Substitutions in a minibinder designed against a DUF1610 Zn-ribbon protein

The target is a putative RNA-binding Zn-ribbon protein involved in translation (DUF1610 family) from Thermomonosporaceae.

Target sequence: MQKQATTTRCASCGRPLRAASSVAAGRGPKCRAKVARQAREAARTRYAHKPQLVAKAEELLEAGGIVLVRGRVCRTVGSRGDQYLSHPDACNCRAGLRTRPYLCHHRIAADIYTAALGLAA

Starting binder sequence: MSARRRFRRRLRRLIRRFKRLKRKLKRESPSPRRDANVHDLRVLIVFLEEGAPEAAREGYNRMDTDNPEIARLWRRLLRLFRRYRREASQ

Predicted complex (target, then binder):
């Protein structure tokens, strides 16, 4: 019965979580916002050599054109309404092949989105 | 052993073959066709490893099945999915 006393704690700060939405998310709302902000900042740094792709990725995120599928794989919407499957390391669009090294804004969006959900390694 | 565990074991073995093929193609002279095939194999491998079969199926729609090495592994992957569906329905 003492195992029932184990309190769900925020993965970021270690403080106890009371609200059901915070328990389900594994973080309180302030820490979730901090993780999301850090994910966007990290992406801007990581992809600083391609700022136009970062901007397009942020536009996709703001438009709600991404949804989690499983793990870090997301479904993303292309500019013509096509749907792609996207992961930080891969996307089944072919637009990224024109960028050396291979990169597309769908990958960047998946990187930010899943990191903001606390799914980054 | 469950159908899901058998599927995962067989899938891991097949992923190793896809990775070997990708490495082989990367050593060939660059060309638009070679670059596309390396890209599509990389995408397929990531999605198979994430356990997202729908993502893997979409990757196949763009595979260069006129390449006999890709075609052979593609057919093995399709057979693996069909076998899993049969075993999971038992």
């Amino acid at each position: 019965m003492q195992k029932q006393a184990t309190t769900t704690r925020c993965a970021s700060c270690g403080r106890p979580l009371r609200a059901a939405s915070s328990v389900a998310a594994g973080r309180g709302p302030k820490c979730r916002a901090k993780v999301a902000r850090q994910a966007r900042e990290a992406a801007r740094t990581r992809y600083a050599h391609k700022p136009q792709l970062v901007a397009k990725a942020e536009e996709l995120l703001e438009a709600g054109g991404i949804v989690l599928v499983r793990g870090r794989v997301c479904r993303t919407v292309g500019s013509r309404g096509d749907q792609y499957l996207s992961h930080p390391d891969a996307c089944n669009c072919r637009a990224g092949l024109r960028t050396r090294p291979y990169l597309c804004h769908h990958r960047i969006a998946a990187d930010i989105y899943t990191a903001a959900l606390g799914l980054a390694a | 052993m469950s159908a899901r565990r058998r599927f995962r074991r067989r899938l891991r073995r097949l992923i190793r073959r896809f990775k070997r093929l990708k490495r082989k193609l990367k050593r060939e002279s660059p060309s638009p066709r070679r670059d596309a095939n390396v890209h599509d194999l990389r995408v397929l491998i990531v999605f198979l490893e994430e356990g997202a079969p729908e993502a893997a199926r979409e990757g196949y729609n763009r595979m260069d099945t006129d390449n006999p090495e890709i075609a052979r592994l593609w057919r093995r992957l399709l057979r693996l999915f069909r076998r899993y569906r049969r075993e999971a329905s038992q």

All structures and binding outcomes described here come from computation, and none has been measured.

(1) V46→S + E58→Y. In the starting binder, which is the first working design, V46 on helix 2 rests against target H87 and A90, and E58 on helix 3 grazes target R75. As a result of the pair, much predicted affinity is lost. The variant has no reliable bound model. Serine offers less nonpolar surface than valine, and tyrosine puts a bulky, uncharged ring in place of an acid. Either could be responsible, and the pair is not kept.

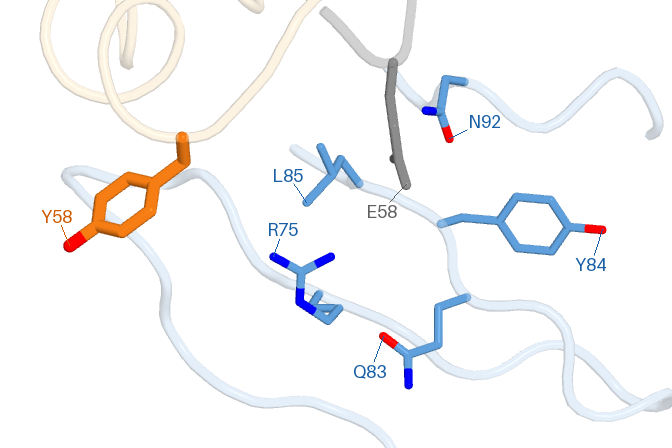
E58→Y, overlaid on the earlier design's pose near target R75, L85 and N92, with the old side chain gray, the new one orange and target residues blue. Only one of the repeated predictions is pictured each time, with dashes for its possible hydrogen bonds; some don't hold up in repeat predictions, and the text doesn't count them.

(2) H39→R. Binder H39, on helix 2, hydrogen-bonds to the backbone of target C91 and lies against L97 and Y102. If this substitution were made, binding would probably be compromised. The arginine variant cannot be placed on the target with confidence. A compact ring may supply a hydrogen bond and a flat packing surface together, which a long, flexible cation would struggle to reproduce. H39 stays.

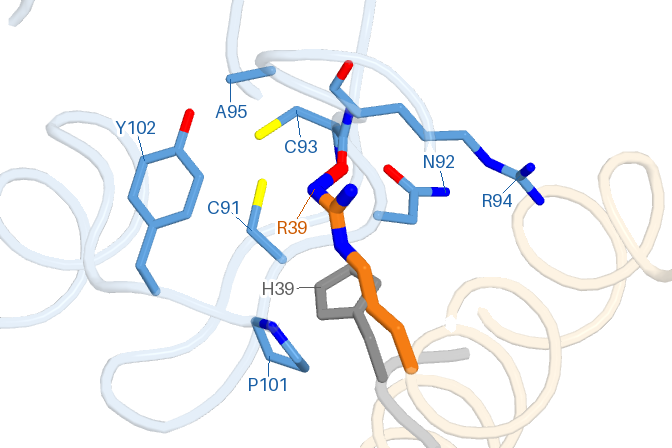
H39→R, shown with target C91, N92, R94 and Y102.

(3) E58→K. The substitution reverses the charge of the helix 3 glutamate at the margin of target R75. In the prediction, it appears to compromise binding. No dependable pose emerges, but a lysine here would probably face a like charge on R75. Even a lightly contacting acid may therefore be useful, and E58 is retained.

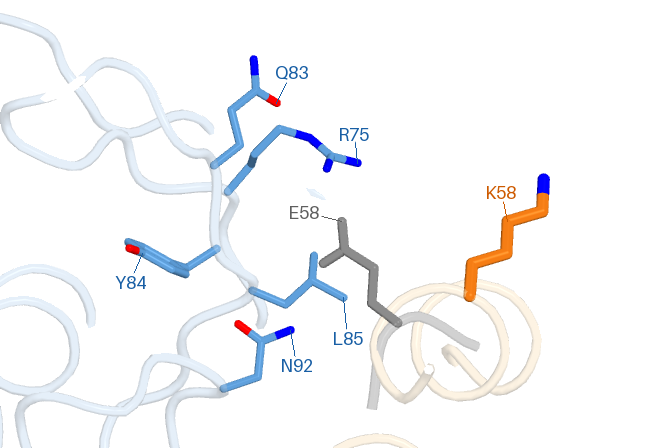
E58→K, shown with target R75, Q83, L85 and N92.

(4) R62→K. Binder R62, on helix 3, hydrogen-bonds to the backbone of target N92 and sits close to the positive charge of target R94. The substitution is expected to strengthen the complex. Lysine gives up the hydrogen bond and only brushes Q83, N92 and R94. Elsewhere, binder A52 comes to rest on target R70, while binder V43 leaves C91. Removing the bulky guanidinium group from beside R94 may let the binder settle more comfortably. This variant becomes the working design.

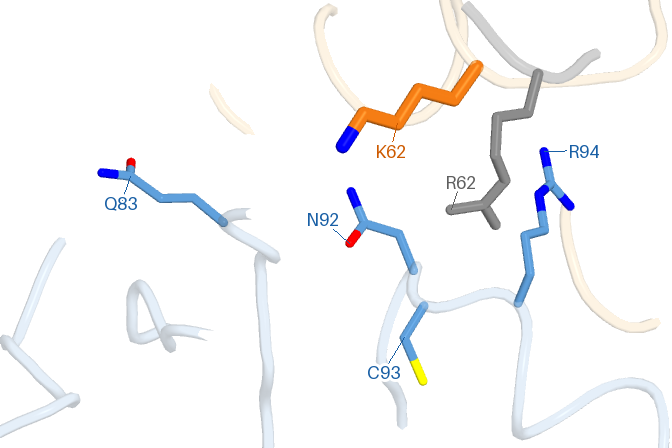
R62→K, shown with target Q83, N92, C93 and R94.

(5) E58→L. In the working design, binder E58 now forms a salt bridge with target R75 and leans on L85. Carrying leucine, the binder is predicted to bind far worse. Its position on the target is no longer well defined. Leucine could in principle pack against L85 but cannot pair with an arginine, so the carboxylate is probably what matters, in agreement with the lysine variant. The glutamate remains.

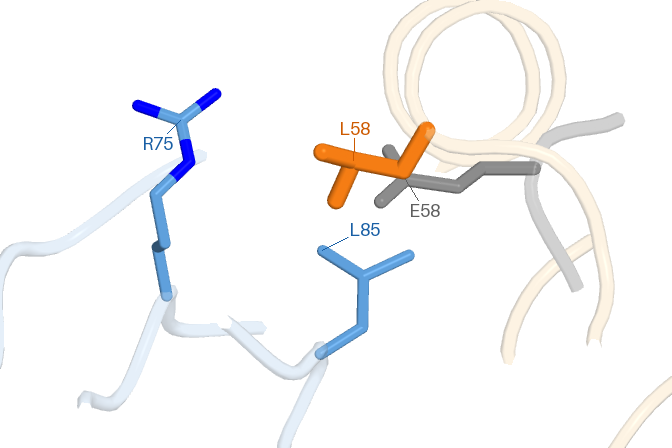
E58→L, shown with target R75 and L85.

(6) K62→E. Binder K62 makes only glancing contact with target Q83, N92 and R94. As a result of this charge reversal, predicted affinity is neither clearly gained nor lost. The glutamate just reaches N92 and forms no salt bridge with R94. An opposite charge seems to bring little unless it actually meets its partner, and charge alone is unlikely to govern this position. The working design keeps K62.

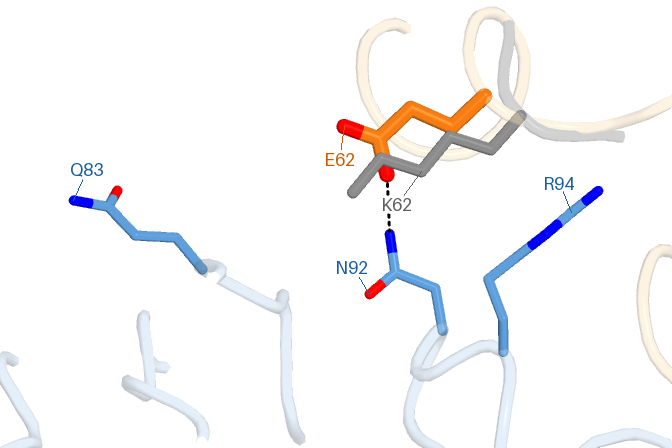
K62→E, shown with target Q83, N92 and R94.

(7) R42→D. Binder R42, on helix 2, hydrogen-bonds to the backbone of target D89 and lies along Y102, although it is also near the like charge of target R107. If aspartate were introduced, binding would probably be severely compromised. The model finds no trustworthy pose. Aspartate is likely too short to reach Y102, cannot donate the hydrogen bond, and may be repelled by D89. These costs seem to outweigh any relief near R107, and R42 is kept.

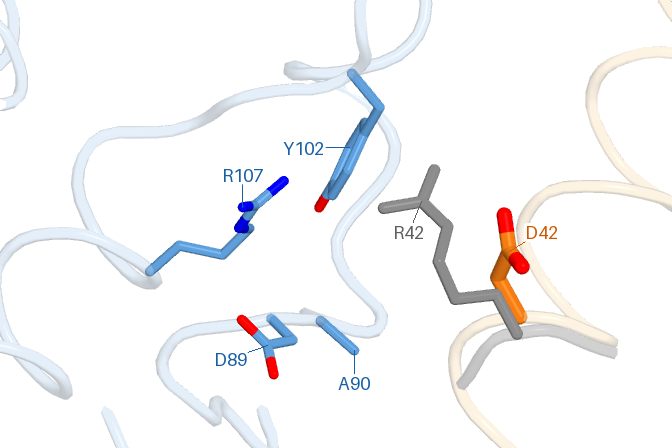
R42→D, shown with target D89, A90, Y102 and R107.

(8) V43→L. Binder V43, on helix 2, sits against target N92. Computationally, the substitution appears to be neutral. Leucine keeps that contact and extends to A90 and C91. This stretch of target loop seems to have room for a larger aliphatic side chain, but the wider contact brings no predicted benefit. The substitution is not carried forward.

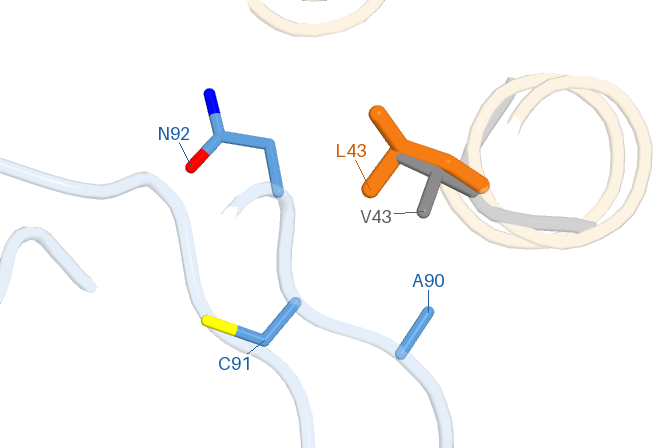
V43→L, shown with target A90, C91 and N92.

(9) A55→V. The methyl group of binder A55, on helix 3, meets L85 on a strand of the target. Valine is expected to weaken the complex. It still packs against L85, and binder V43 regains contact with target C91. The branched side chain may be too large for a close approach to the strand, and valine also favors helices less than alanine does. A55 stays.

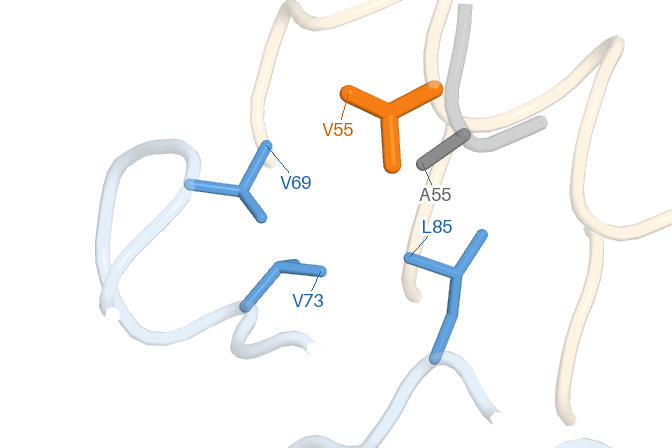
A55→V, shown with target V69, V73 and L85.

(10) V46→Q. Binder V46 covers target H87 and A90 from the middle of the contacting face of helix 2. Carrying glutamine, the binder is modelled as binding much worse than the working design. No convincing bound arrangement is found. A long, polar side chain probably fits poorly where a compact, branched one sits close to the target loop. The substitution is discarded.

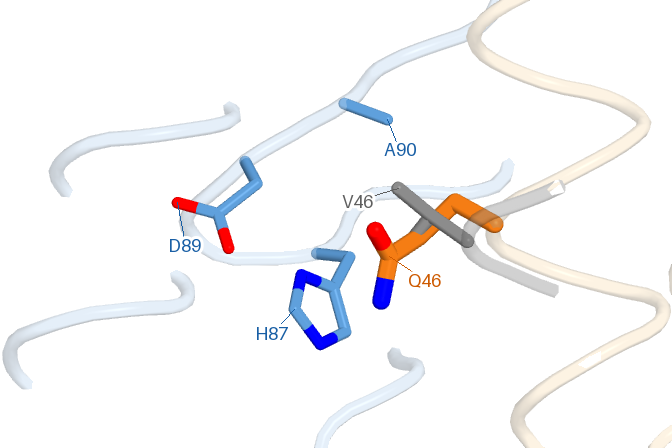
V46→Q, shown with target H87, D89 and A90.

(11) L25→I. Binder L25 lies on helix 1 and has no consistent contact with the target. As a result of the substitution, a large amount of predicted affinity is gained. Isoleucine also stays clear of the target. Elsewhere, binder V46 adds contact with target D89, binder M63 packs against N92, and binder K62 moves near the like charge of R75. A change in packing within the binder may adjust how helices 2 and 3 are presented, but the contacts do not establish a cause. This variant is the new working design.

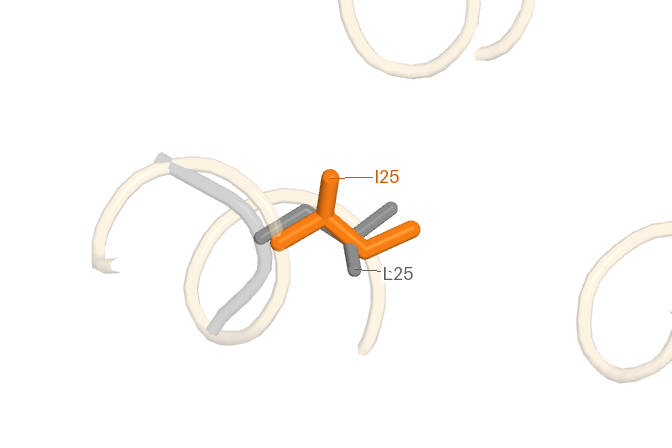
L25→I, with no target residue close enough to be drawn.

(12) E50→H. Binder E50, at the end of helix 2, hydrogen-bonds to the backbone of target R72 and to H87, and it packs against R72, V73 and H87. If it were replaced by histidine, binding would probably be greatly compromised. The variant yields no reliable pose. A carboxylate on a flexible stem can accept hydrogen bonds from different directions and suits the basic surroundings, whereas a rigid, mostly neutral ring is unlikely to do the same. E50 is retained.

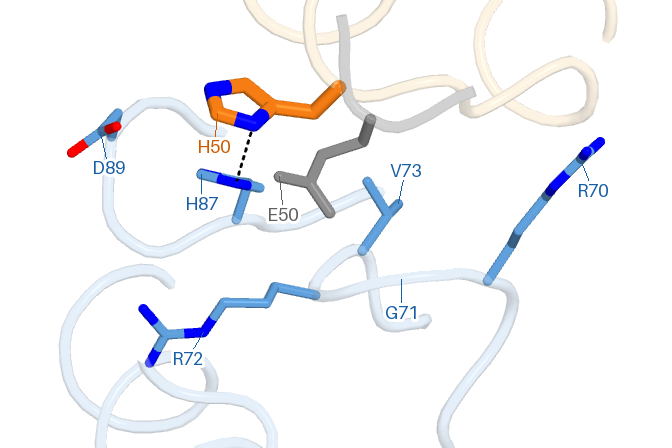
E50→H, shown with target R70, R72, V73 and H87.

(13) K62→Q. Binder K62 now lies near target R75, a like charge. According to the prediction, glutamine appears to compromise binding severely. This happens although the repulsion is removed and a hydrogen bond to target N92 forms. The contacts do not explain the loss, particularly as glutamate was tolerated before L25→I. Arginine and glutamine both bond to N92 and both fare worse than lysine, so such a bond is no guarantee of benefit. K62 stays.

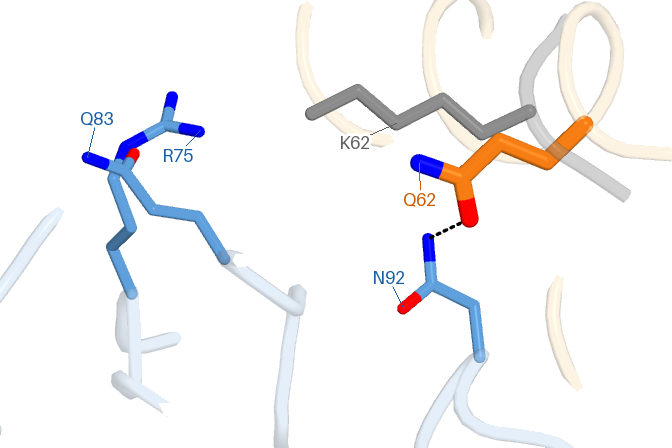
K62→Q, shown with target R75, Q83 and N92.

(14) A55→G. The substitution removes the helix 3 methyl group that rests on target L85. It is expected to weaken the complex greatly. Glycine hardly reaches L85, binder V46 loses target D89, binder A52 loses R70, and binder K62 moves away from R75. The missing methyl probably leaves a gap, and the flexibility of glycine may loosen the helix. Together with the valine variant, this suggests a narrow size requirement, and alanine is kept.

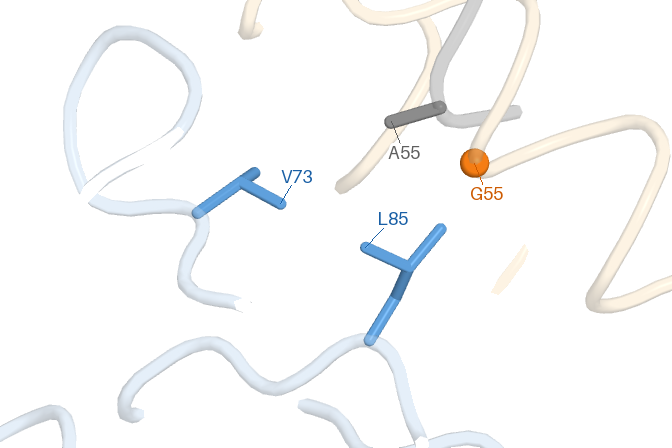
A55→G, shown with target V73 and L85.

(15) F47→I. The ring of binder F47, on helix 2, spans target V73, L85 and H87. Carrying isoleucine, the binder is predicted to bind worse than the working design. Isoleucine holds V73 and L85 but misses H87. Binder V43 picks up target A90 and C91, and binder K62 moves from R75 to Y84, while binder V46 and A55 lose D89 and L85, respectively. The smaller side chain probably fills this patch less fully and lets the binder shift. F47 remains.

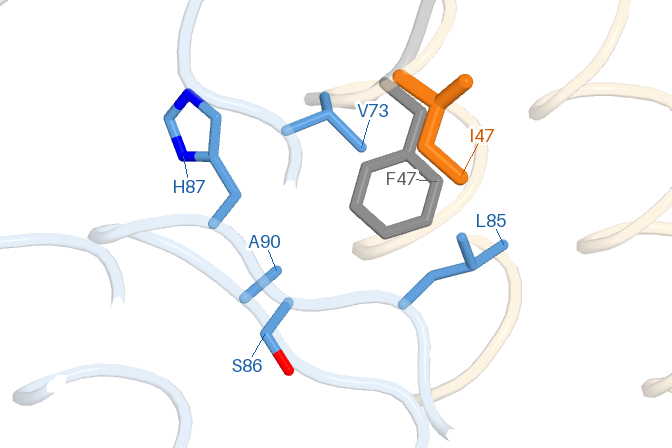
F47→I, shown with target V73, L85, H87 and A90.

(16) A55→D. An acid replaces the small nonpolar binder residue facing target L85. As a result, a large amount of predicted affinity is lost. Aspartate only skims V69, R70 and L85, and it makes no salt bridge with R70. Binder V46 and M63 lose target D89 and N92, respectively, binder V43 gains A90, and binder K62 shifts from R75 toward R94. An unpaired charge beside nonpolar residues is probably costly to strip of water. Alanine, favored over every replacement tried, is retained.

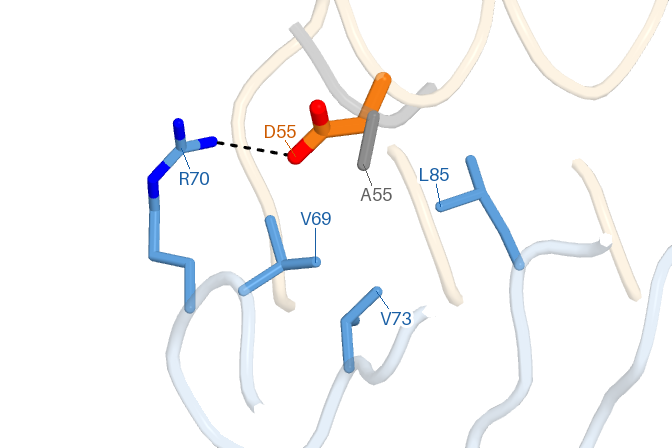
A55→D, shown with target V69, R70, V73 and L85.

(17) V46→T + G59→A. Binder V46 contacts target H87, D89 and A90, and G59 on helix 3 lies just within reach of L85 and N92. If both substitutions were made, binding would probably be improved. Threonine keeps H87 and A90 but not D89, and alanine touches the same residues as glycine, just as lightly. Binder D35 loses a salt bridge with target R100, and binder M63 loses its packing on N92 and a backbone hydrogen bond to R94, so the contacts do not account for the gain. Threonine preserves the branched shape of valine, unlike serine or glutamine, and alanine may stabilize helix 3. Neither can be credited separately, and both are carried forward.

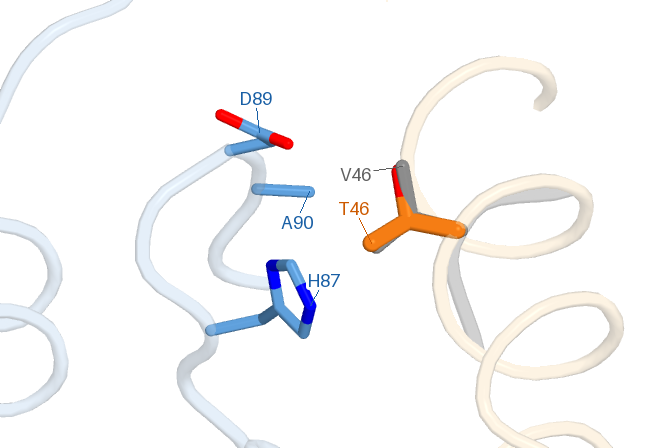
V46→T, shown with target H87, D89 and A90.

The best design overall carries L25→I + V46→T + G59→A + R62→K. It is predicted to bind far better than the starting binder, and its interface is modelled with confidence.

Final binder sequence: MSARRRFRRRLRRLIRRFKRLKRKIKRESPSPRRDANVHDLRVLITFLEEGAPEAAREAYNKMDTDNPEIARLWRRLLRLFRRYRREASQ

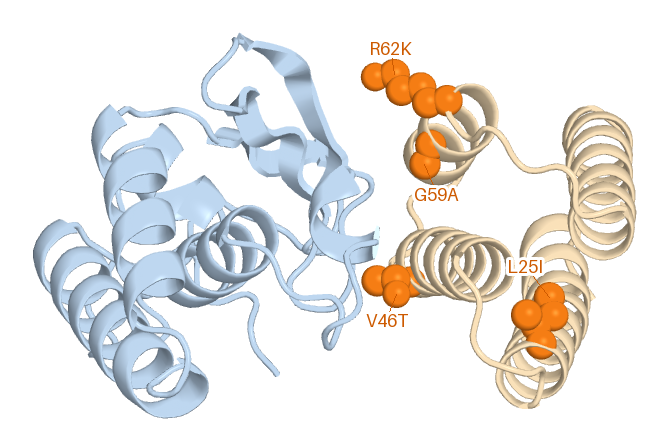
The final complex, with the target pale blue, the binder pale orange and the side chains that differ from the start as orange spheres.

Against this target, the predictions favor close packing from binder helices 2 and 3 onto the patch formed by target V73, L85, H87 and A90. They favor an aromatic ring at binder position 47, a compact, branched valine or threonine at 46, and alanine at 55, where larger, smaller and charged replacements all lower predicted binding. Around this patch, binder H39 and R42 bond to the target backbone at C91 and D89, binder E50 engages target R72 and H87, and binder E58 pairs with target R75. In the binder's loop, G51 and A52 also meet target R70, although neither was varied.

Binder position 43 accepts valine or leucine. The predictions also favor lysine over arginine or glutamine at 62, isoleucine at 25 away from the interface, and alanine at 59 in combination with T46. They disfavor removing the acids at 50 and 58, replacing H39 with arginine, placing a long polar side chain at 46, and introducing aspartate at 42 or 55 despite the target arginines nearby.